The target is a PqqD family protein from Actinomycetes: MYSLSKAITWNDVDDGAVILVHGTGEYLHIDSATCYAVQRLVNGSTLSQLIDELSKRYQEVTPEQLYSDYEDVLRILVGKGILEELQ

The starting binder is a nanobody: QVQLVESGGGLVQAGGSLRLSCAASGSIFGIIKAGWYRQAPGKQRELVATINSEGYIEYADSVKGRFTISRDNAKNTVYLQMNSLKPEDTAVYYCRHLLLEIGPFDSYWGQGTQVTVSS

Co-folded model of the target and the binder:
């Protein structure tokens, strides 16, 4: 389970979002699909549910590989202080 | 803009070795994972080996113990050492870079390099 950190500013843009991390001053751009993924996970979807949906739209890798890719994305977002893992 | 250029493919007899290289040009920021995938005719593209930004490595079961992925961050290059090659390793091998900014759906892929293993 995840929540958005309160120490960031999230700005939607045409191709995703630009995020300012307050403590470091870092700006990051993330793509639209990752924005959607974050929104779903913060609203209570599991990663498995999300990957089942996304793998219908992206078939260049297996659903298992897509799951692993998003695990790595989420780990980076937690490490940058954008997401917080609950519990 | 990033371009990936694979090299090192070719024809080799079973039991032989090849070393694939994937050089990235342009500015690269936020690499999460890089790796090698392969596709034989009529089959889906499959993972061969990946290495993430923390150094964690994953191999397909069919290549464990025979293939080794490595990277040289100073050269922005990822390598695949392929030993004990078998005819079933015949495929086009693609390099892939997953960057945070573009996400898994728009990750960079190389053009592919053919590996053919004859018996």
């Amino acid at each position: 389970m995840y929540s958005l950190s309160k120490a960031i500013t999230w700005n939607d843009v045409d191709d995703g979002a630009v995020i300012l991390v307050h403590g470091t001053g870092e700006y990051l751009h993330i793509d639209s699909a990752t924005c959607y993924a974050v929104q779903r996970l913060v609203n209570g979807s599991t990663l498995s549910q999300l990957i089942d949906e996304l793998s219908k739209r992206y078939q260049e890798v297996t659903p298992e590989q897509l799951y692993s890719d998003y695990e790595d994305v989420l780990r980076i977002l937690v490490g940058k202080g954008i997401l917080e893992e609950l519990q | 803009q990033v371009q990936l250029v694979e090299s090192g493919g070719g024809l080799v007899q079973a039991g032989g070795s090849l070393r694939l290289s994937c050089a990235a040009s342009g500015s690269i920021f936020g690499i999460i994972k890089a790796g090698w995938y392969r596709q034989a005719p009529g089959k889906q593209r499959e993972l061969v080996a990946t290495i993430n930004s923390e150094g964690y490595i994953e191999y397909a079961d069919s290549v464990k113990g025979r293939f080794t992925i490595s990277r040289d961050n100073a050269k922005n290059t990822v390598y695949l050492q392929m030993n004990s090659l078998k005819p079933e390793d015949t495929a086009v091998y693609y390099c892939r870079h997953l960057l945070l900014e573009i996400g898994p759906f728009d990750s960079y892929w190389g053009q592919g390099t053919q590996v053919t293993v004859s018996s």

The site centers on the target helix carrying D69, D72, V73 and I76, and extends to a strand around target H29. The binder's K33 and R96 form salt bridges with the acidic part of the helix. From the binder's CDR3 loop, L100 rests against target I30, L77 and K80, while F105 sits among target A33, L54, Y58 and L66.

All structures and binding effects described here are computed, not measured. Residues are numbered sequentially along each chain, without an antibody numbering scheme, and every replacement is in the binder. Each candidate is made from the best design so far and compared with it.

## Candidate 1: G103V/F105D

Q: Should I expect G103V/F105D to boost binding?

A: No, expect a steep decline. In CDR3, G103 only grazes target D31 and T34, while F105 occupies a largely hydrophobic patch. With both replaced, the binder has no reliable predicted pose. Putting a charge in that patch is probably costly, but valine could also strain a turn that needs glycine, and the effects cannot be separated. The starting design stays.

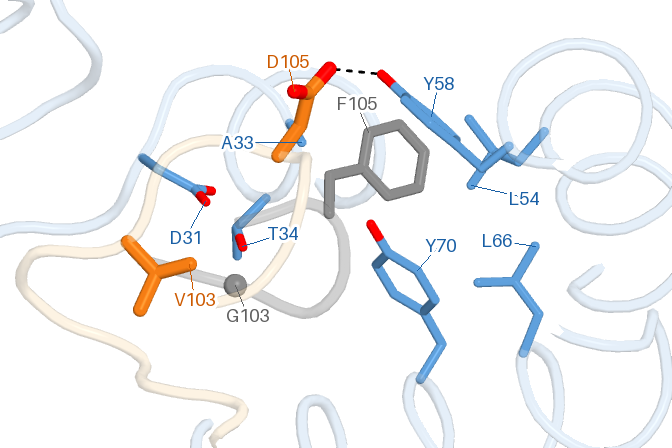
G103V/F105D near target D31, A33, Y58 and L66, with old side chains in gray, new ones in orange and target residues in blue. The close-ups each come from a single predicted structure, whose polar contacts are dashed; the text follows the consensus of the predictions, so the two can differ.

## Candidate 2: I32V

Q: How does I32V rate as a modification to binding?

A: Beneficial, the prediction says. This CDR1 residue lies against target D72, V73 and I76 both before and after losing a carbon. Elsewhere, binder K33 settles against target D69 and binder E58 gains a hydrogen bond to target S68, while framework contacts with target E60, V61 and Q65 drop away. The smaller side chain may let the binder seat better on the helix. I32V is carried forward.

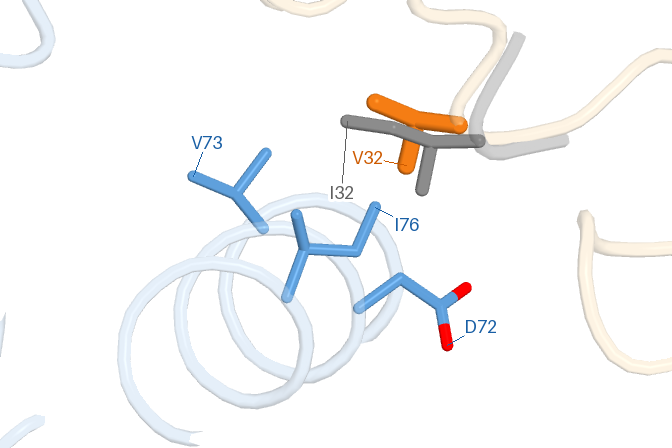
I32V beside target D72, V73 and I76.

## Candidate 3: G30D/I31V

Q: Does G30D/I31V leave binding affinity intact?

A: It does more than that: predicted affinity increases. In CDR1, G30 has no stable contact, whereas the new aspartate forms a salt bridge with target K80, albeit close to the negative target E26. Binder position 31 just brushes target I76 either way, and binder L100 gains contact with target K80. The salt bridge is a plausible contributor, though neither replacement is tested alone. Both are kept.

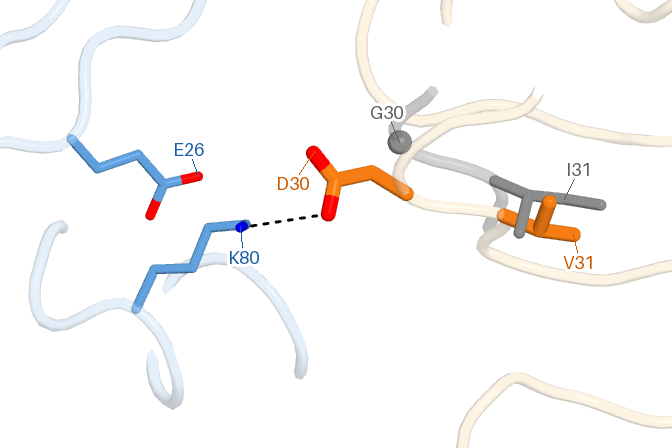
G30D/I31V with target E26 and K80.

## Candidate 4: E101D

Q: Should I expect E101D to strengthen binding?

A: No, expect essentially no change. The CDR3 glutamate only skims target H29, I30 and D31. The shorter aspartate hydrogen-bonds to target H29 and pairs backbone to backbone with target D31. These bonds bring no clear gain, perhaps because they replace equally good bonds to water. The best design so far retains E101.

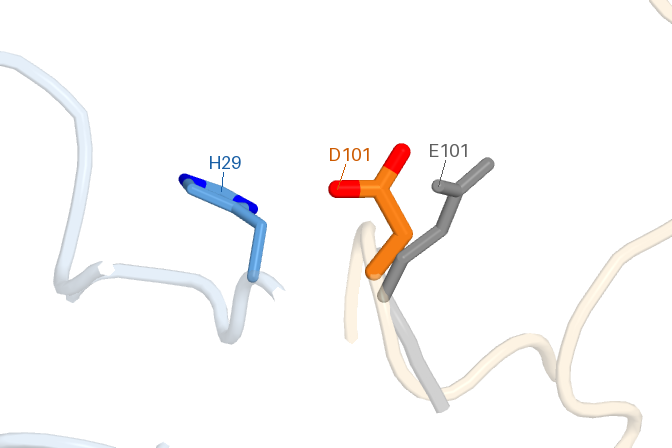
E101D next to target H29.

## Candidate 5: P104F

Q: How would you rate P104F for binding?

A: Very harmful, by prediction. The CDR3 proline nestles against target L66, D69 and Y70. Phenylalanine keeps target Y70 and reaches target L54, but gives up the rest. Proline is compact and restricts the backbone, so a large aromatic ring probably spoils the fit, the loop's shape or both. P104 stays.

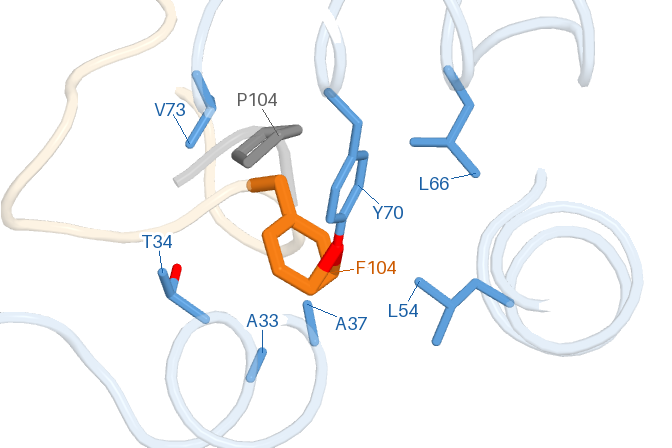
P104F among target L54, L66, Y70 and their neighbors.

## Candidate 6: I102R

Q: Is binding affinity unchanged by I102R?

A: No, computed affinity actually rises. Both isoleucine and arginine make only glancing contact with target D31 from this CDR3 position, so the contacts do not explain the gain. Arginine may simply be better suited to sitting near an acidic surface. I102R joins the best design so far.

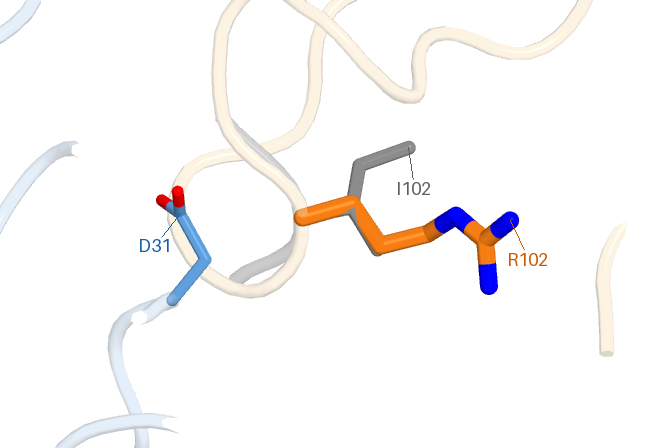
I102R near target D31.

## Candidate 7: R102S/G103S

Q: Should I expect a boost in binding from R102S/G103S?

A: No, expect a decline. Where R102 hardly meets the target, S102 makes a backbone hydrogen bond to target T34. S103 keeps glycine's backbone bond to target D31 and adds further hydrogen bonding there. However, binder E101 and F105 lose their packing against target H29 and A33, respectively, and binder D106 nears the like-charged target D31. Those costs may outweigh the new bonds. Neither replacement is kept.

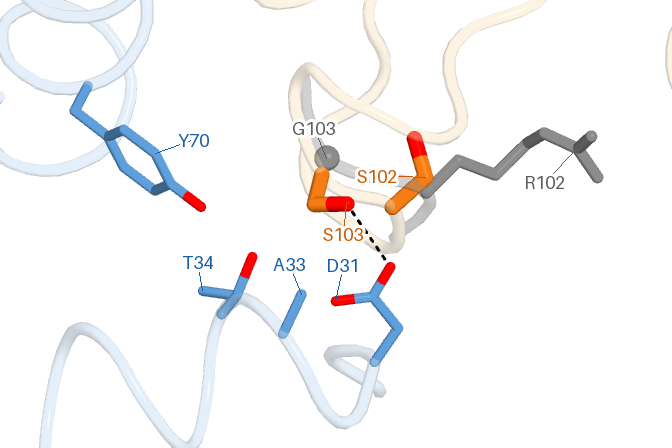
R102S/G103S with target D31, A33, T34 and Y70.

## Candidate 8: L100K

Q: How does L100K rate as a change to binding?

A: It is predicted to be severely harmful. In the best design so far, this CDR3 leucine lies against target L28, L77 and K80. With lysine, the binder cannot be placed with confidence. A likely reason is that the charge lands on a hydrophobic surface, beside the already positive target K80. Leucine is retained.

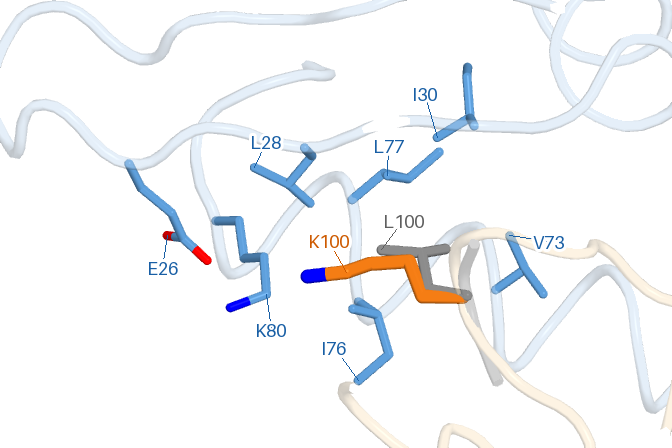
L100K with target L28, I30, L77 and K80.

## Candidate 9: P104A

Q: Does P104A leave binding affinity intact?

A: No, predicted affinity drops sharply. Alanine touches target D31 in place of proline's partners, target L66, D69 and Y70. Despite new hydrogen bonds elsewhere, binder L100 loses target L77 and binder F105 loses target L66. Since a small residue fares badly here as well as a large one, proline's ring probably helps organize CDR3. The replacement is dropped.

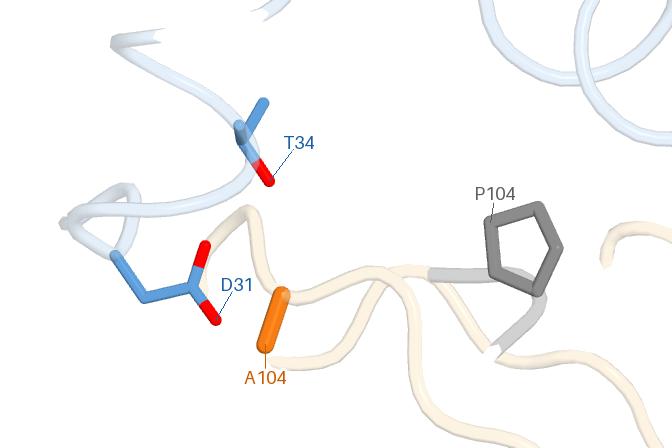
P104A near target D31 and T34, with the old binder laid onto the new pose.

## Candidate 10: V32Y/R96K

Q: Should I expect V32Y/R96K to improve binding?

A: No, expect a large decline. Binder V32 fits against target D72, V73 and I76, and R96 in CDR3 forms a salt bridge with target D69. No dependable pose emerges once both are replaced. Tyrosine may be too bulky, and lysine may lack arginine's reach and bonding geometry, so either could be responsible. V32 and R96 remain.

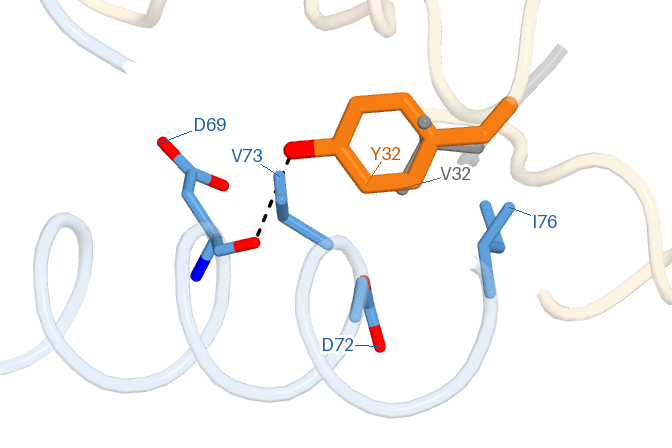
V32Y with target D69, D72, V73 and I76.

## Candidate 11: L100E

Q: How would you rate L100E as a modification to binding?

A: Strongly harmful, in the computed result. Glutamate keeps contact with target L28, reaches target I76 and forms a salt bridge with target K80. But leucine's contact with target L77 disappears, as does binder D30's own bridge to that lysine. An ion pair seems a poor trade for hydrophobic packing here. The candidate is set aside.

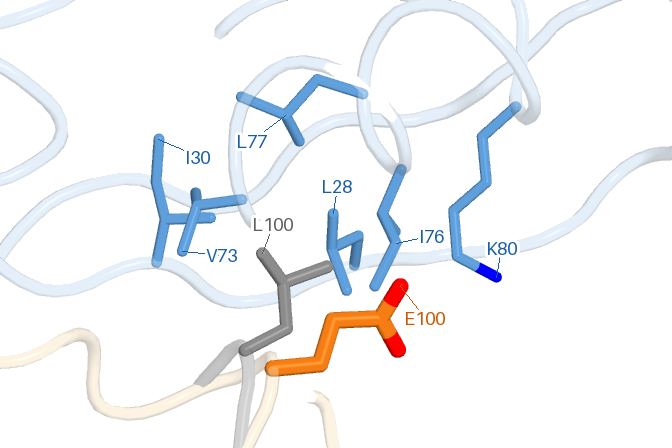
L100E among target L28, I76, L77 and K80.

## Candidate 12: L100Q

Q: Does binding affinity hold steady with L100Q?

A: No, modelled affinity falls a long way. Glutamine touches target L28, I76 and K80 but also misses target L77, and binder D30 again loses its salt bridge. Because glutamine is neutral, the trouble probably extends beyond charge to polar side chains generally. The best design so far is unchanged.

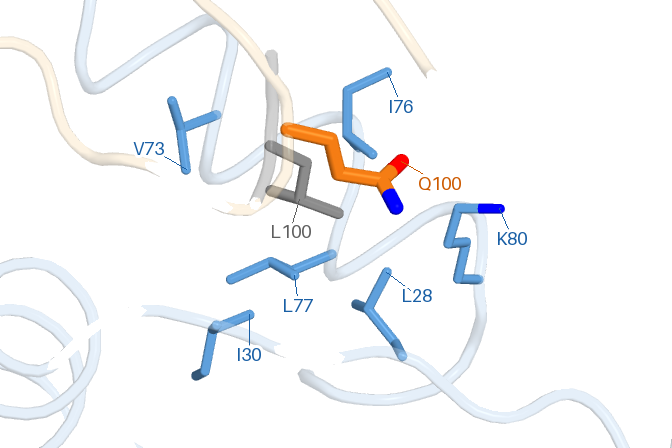
L100Q beside target L28, I76, L77 and K80.

## Candidate 13: D30R/P104W

Q: Should I expect D30R/P104W to boost binding?

A: No, a decline is predicted. Reversing the CDR1 charge swaps partners: arginine forms a salt bridge with target E26 and now has target K80 as its like-charged neighbor. In CDR3, tryptophan leaves proline's contacts for target A33. The whole pose shifts, adding framework contacts while binder N52 loses its hydrogen bond to target D72. The earlier P104 results make the tryptophan a suspect, though it is not isolated here. Neither replacement goes forward.

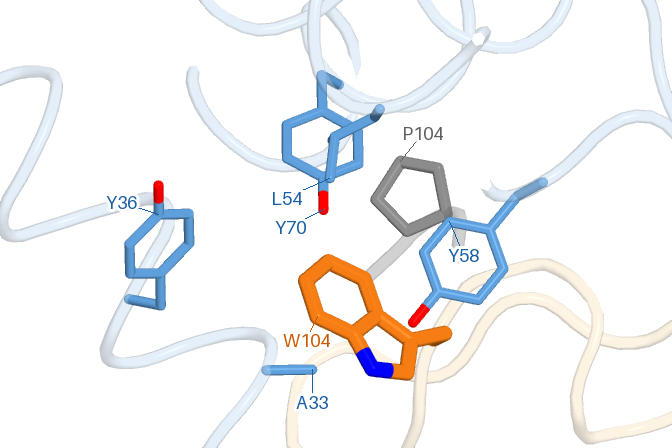
P104W near target A33, Y36, L54, Y58 and Y70, with the old binder laid onto the new pose.

## Candidate 14: L100P

Q: How does L100P rate for binding?

A: Expect it to be very harmful. Proline contacts target I76 and lets go of target L28, L77 and K80, while neighboring binder E101 stops packing against target H29. Being nonpolar is apparently not enough: proline probably lacks the reach and may distort the loop. It is not adopted.

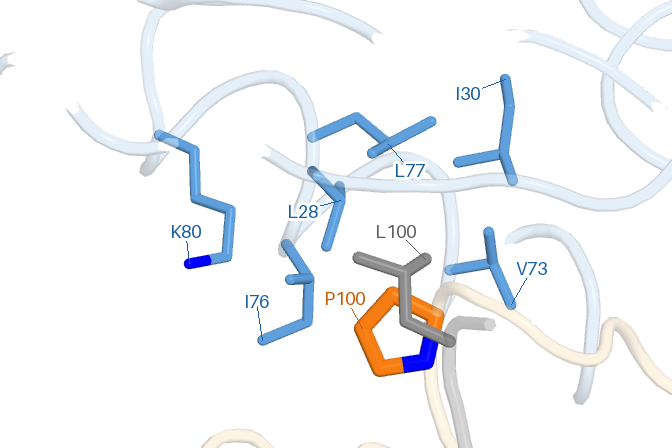
L100P with target L28, I76, L77 and K80.

## Candidate 15: L100F

Q: Does L100F leave binding affinity as it is?

A: No, predicted affinity actually increases. Phenylalanine keeps leucine's contacts with target L28 and L77, spreads across target I30, V73 and I76, and makes a backbone hydrogen bond with target D31. Binder E101 gives up its own backbone bond to that residue, and binder D30 loses its salt bridge with target K80. Fuller coverage of the hydrophobic surface between strand and helix probably outweighs those losses. L100F is carried forward.

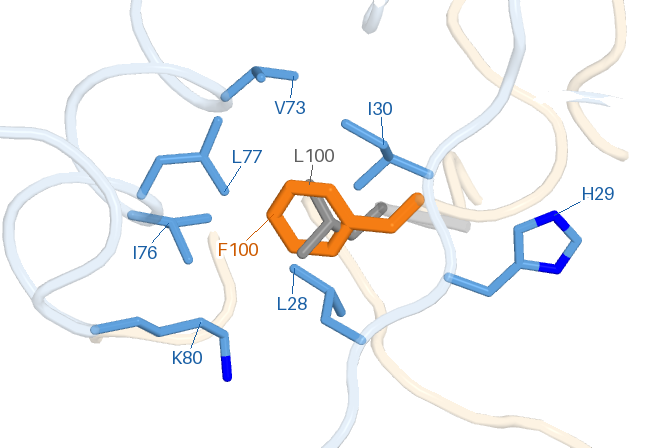
L100F among target L28, I30, V73, I76 and L77.

## Candidate 16: E58S/F100Q

Q: Should I expect stronger binding from E58S/F100Q?

A: No, expect a major decline. Binder E58, in CDR2, hydrogen-bonds to target S68 while lying near the like-charged target D72, and binder F100 covers the hydrophobic patch. Replacing both leaves no trustworthy pose. The L100Q result suggests that glutamine is at least partly responsible, while serine's effect is unknown. Both replacements are discarded.

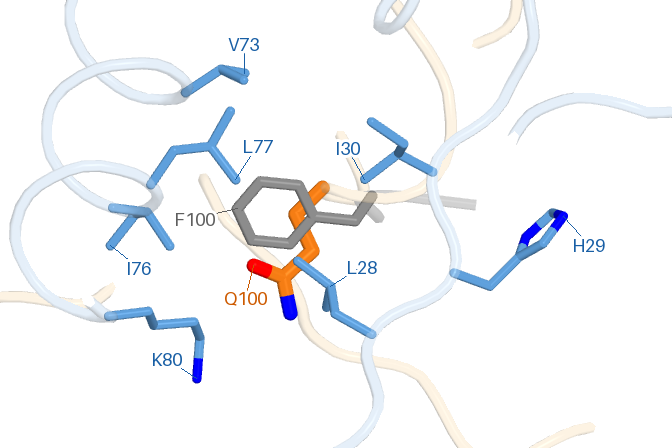
F100Q with target L28, I30, V73, I76 and L77.

## The resulting design

The best design overall is candidate 15, which carries G30D/I31V/I32V/L100F/I102R. It is predicted to bind far better than the starting nanobody, and its interface is modelled with confidence.

Its sequence is: QVQLVESGGGLVQAGGSLRLSCAASGSIFDVVKAGWYRQAPGKQRELVATINSEGYIEYADSVKGRFTISRDNAKNTVYLQMNSLKPEDTAVYYCRHLLFERGPFDSYWGQGTQVTVSS

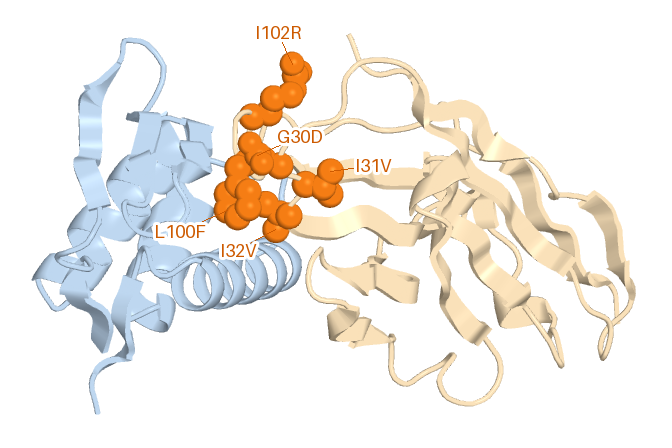
The whole final complex, with the target in pale blue, the binder in pale orange and the side chains of G30D/I31V/I32V/L100F/I102R as orange spheres.

## What this target wants

The predictions favor a hydrophobic CDR3 with a well-defined shape. Binder position 100 does best with a large nonpolar side chain, phenylalanine ahead of leucine, spanning target L28, I30, V73, I76 and L77. Position 104 prefers proline to every alternative tried. Beside it, F105 covers target A33, Y58, V61 and L66, although its contribution is never tested alone.

Along the helix, the predictions favor a compact valine at binder position 32. The best design also retains binder K33 and R96 against target D69, with K33 and N52 engaging target D72. At the edges, arginine is favored at binder position 102, and D30 with V31 is favored as a pair.

The predictions argue against charged or polar residues and proline at binder position 100, and against either shrinking or enlarging P104. Paired replacements also suggest caution with bulk at position 32 and charge at 105. Extra hydrogen bonds or salt bridges are not expected to help when they come at the cost of CDR3's hydrophobic packing.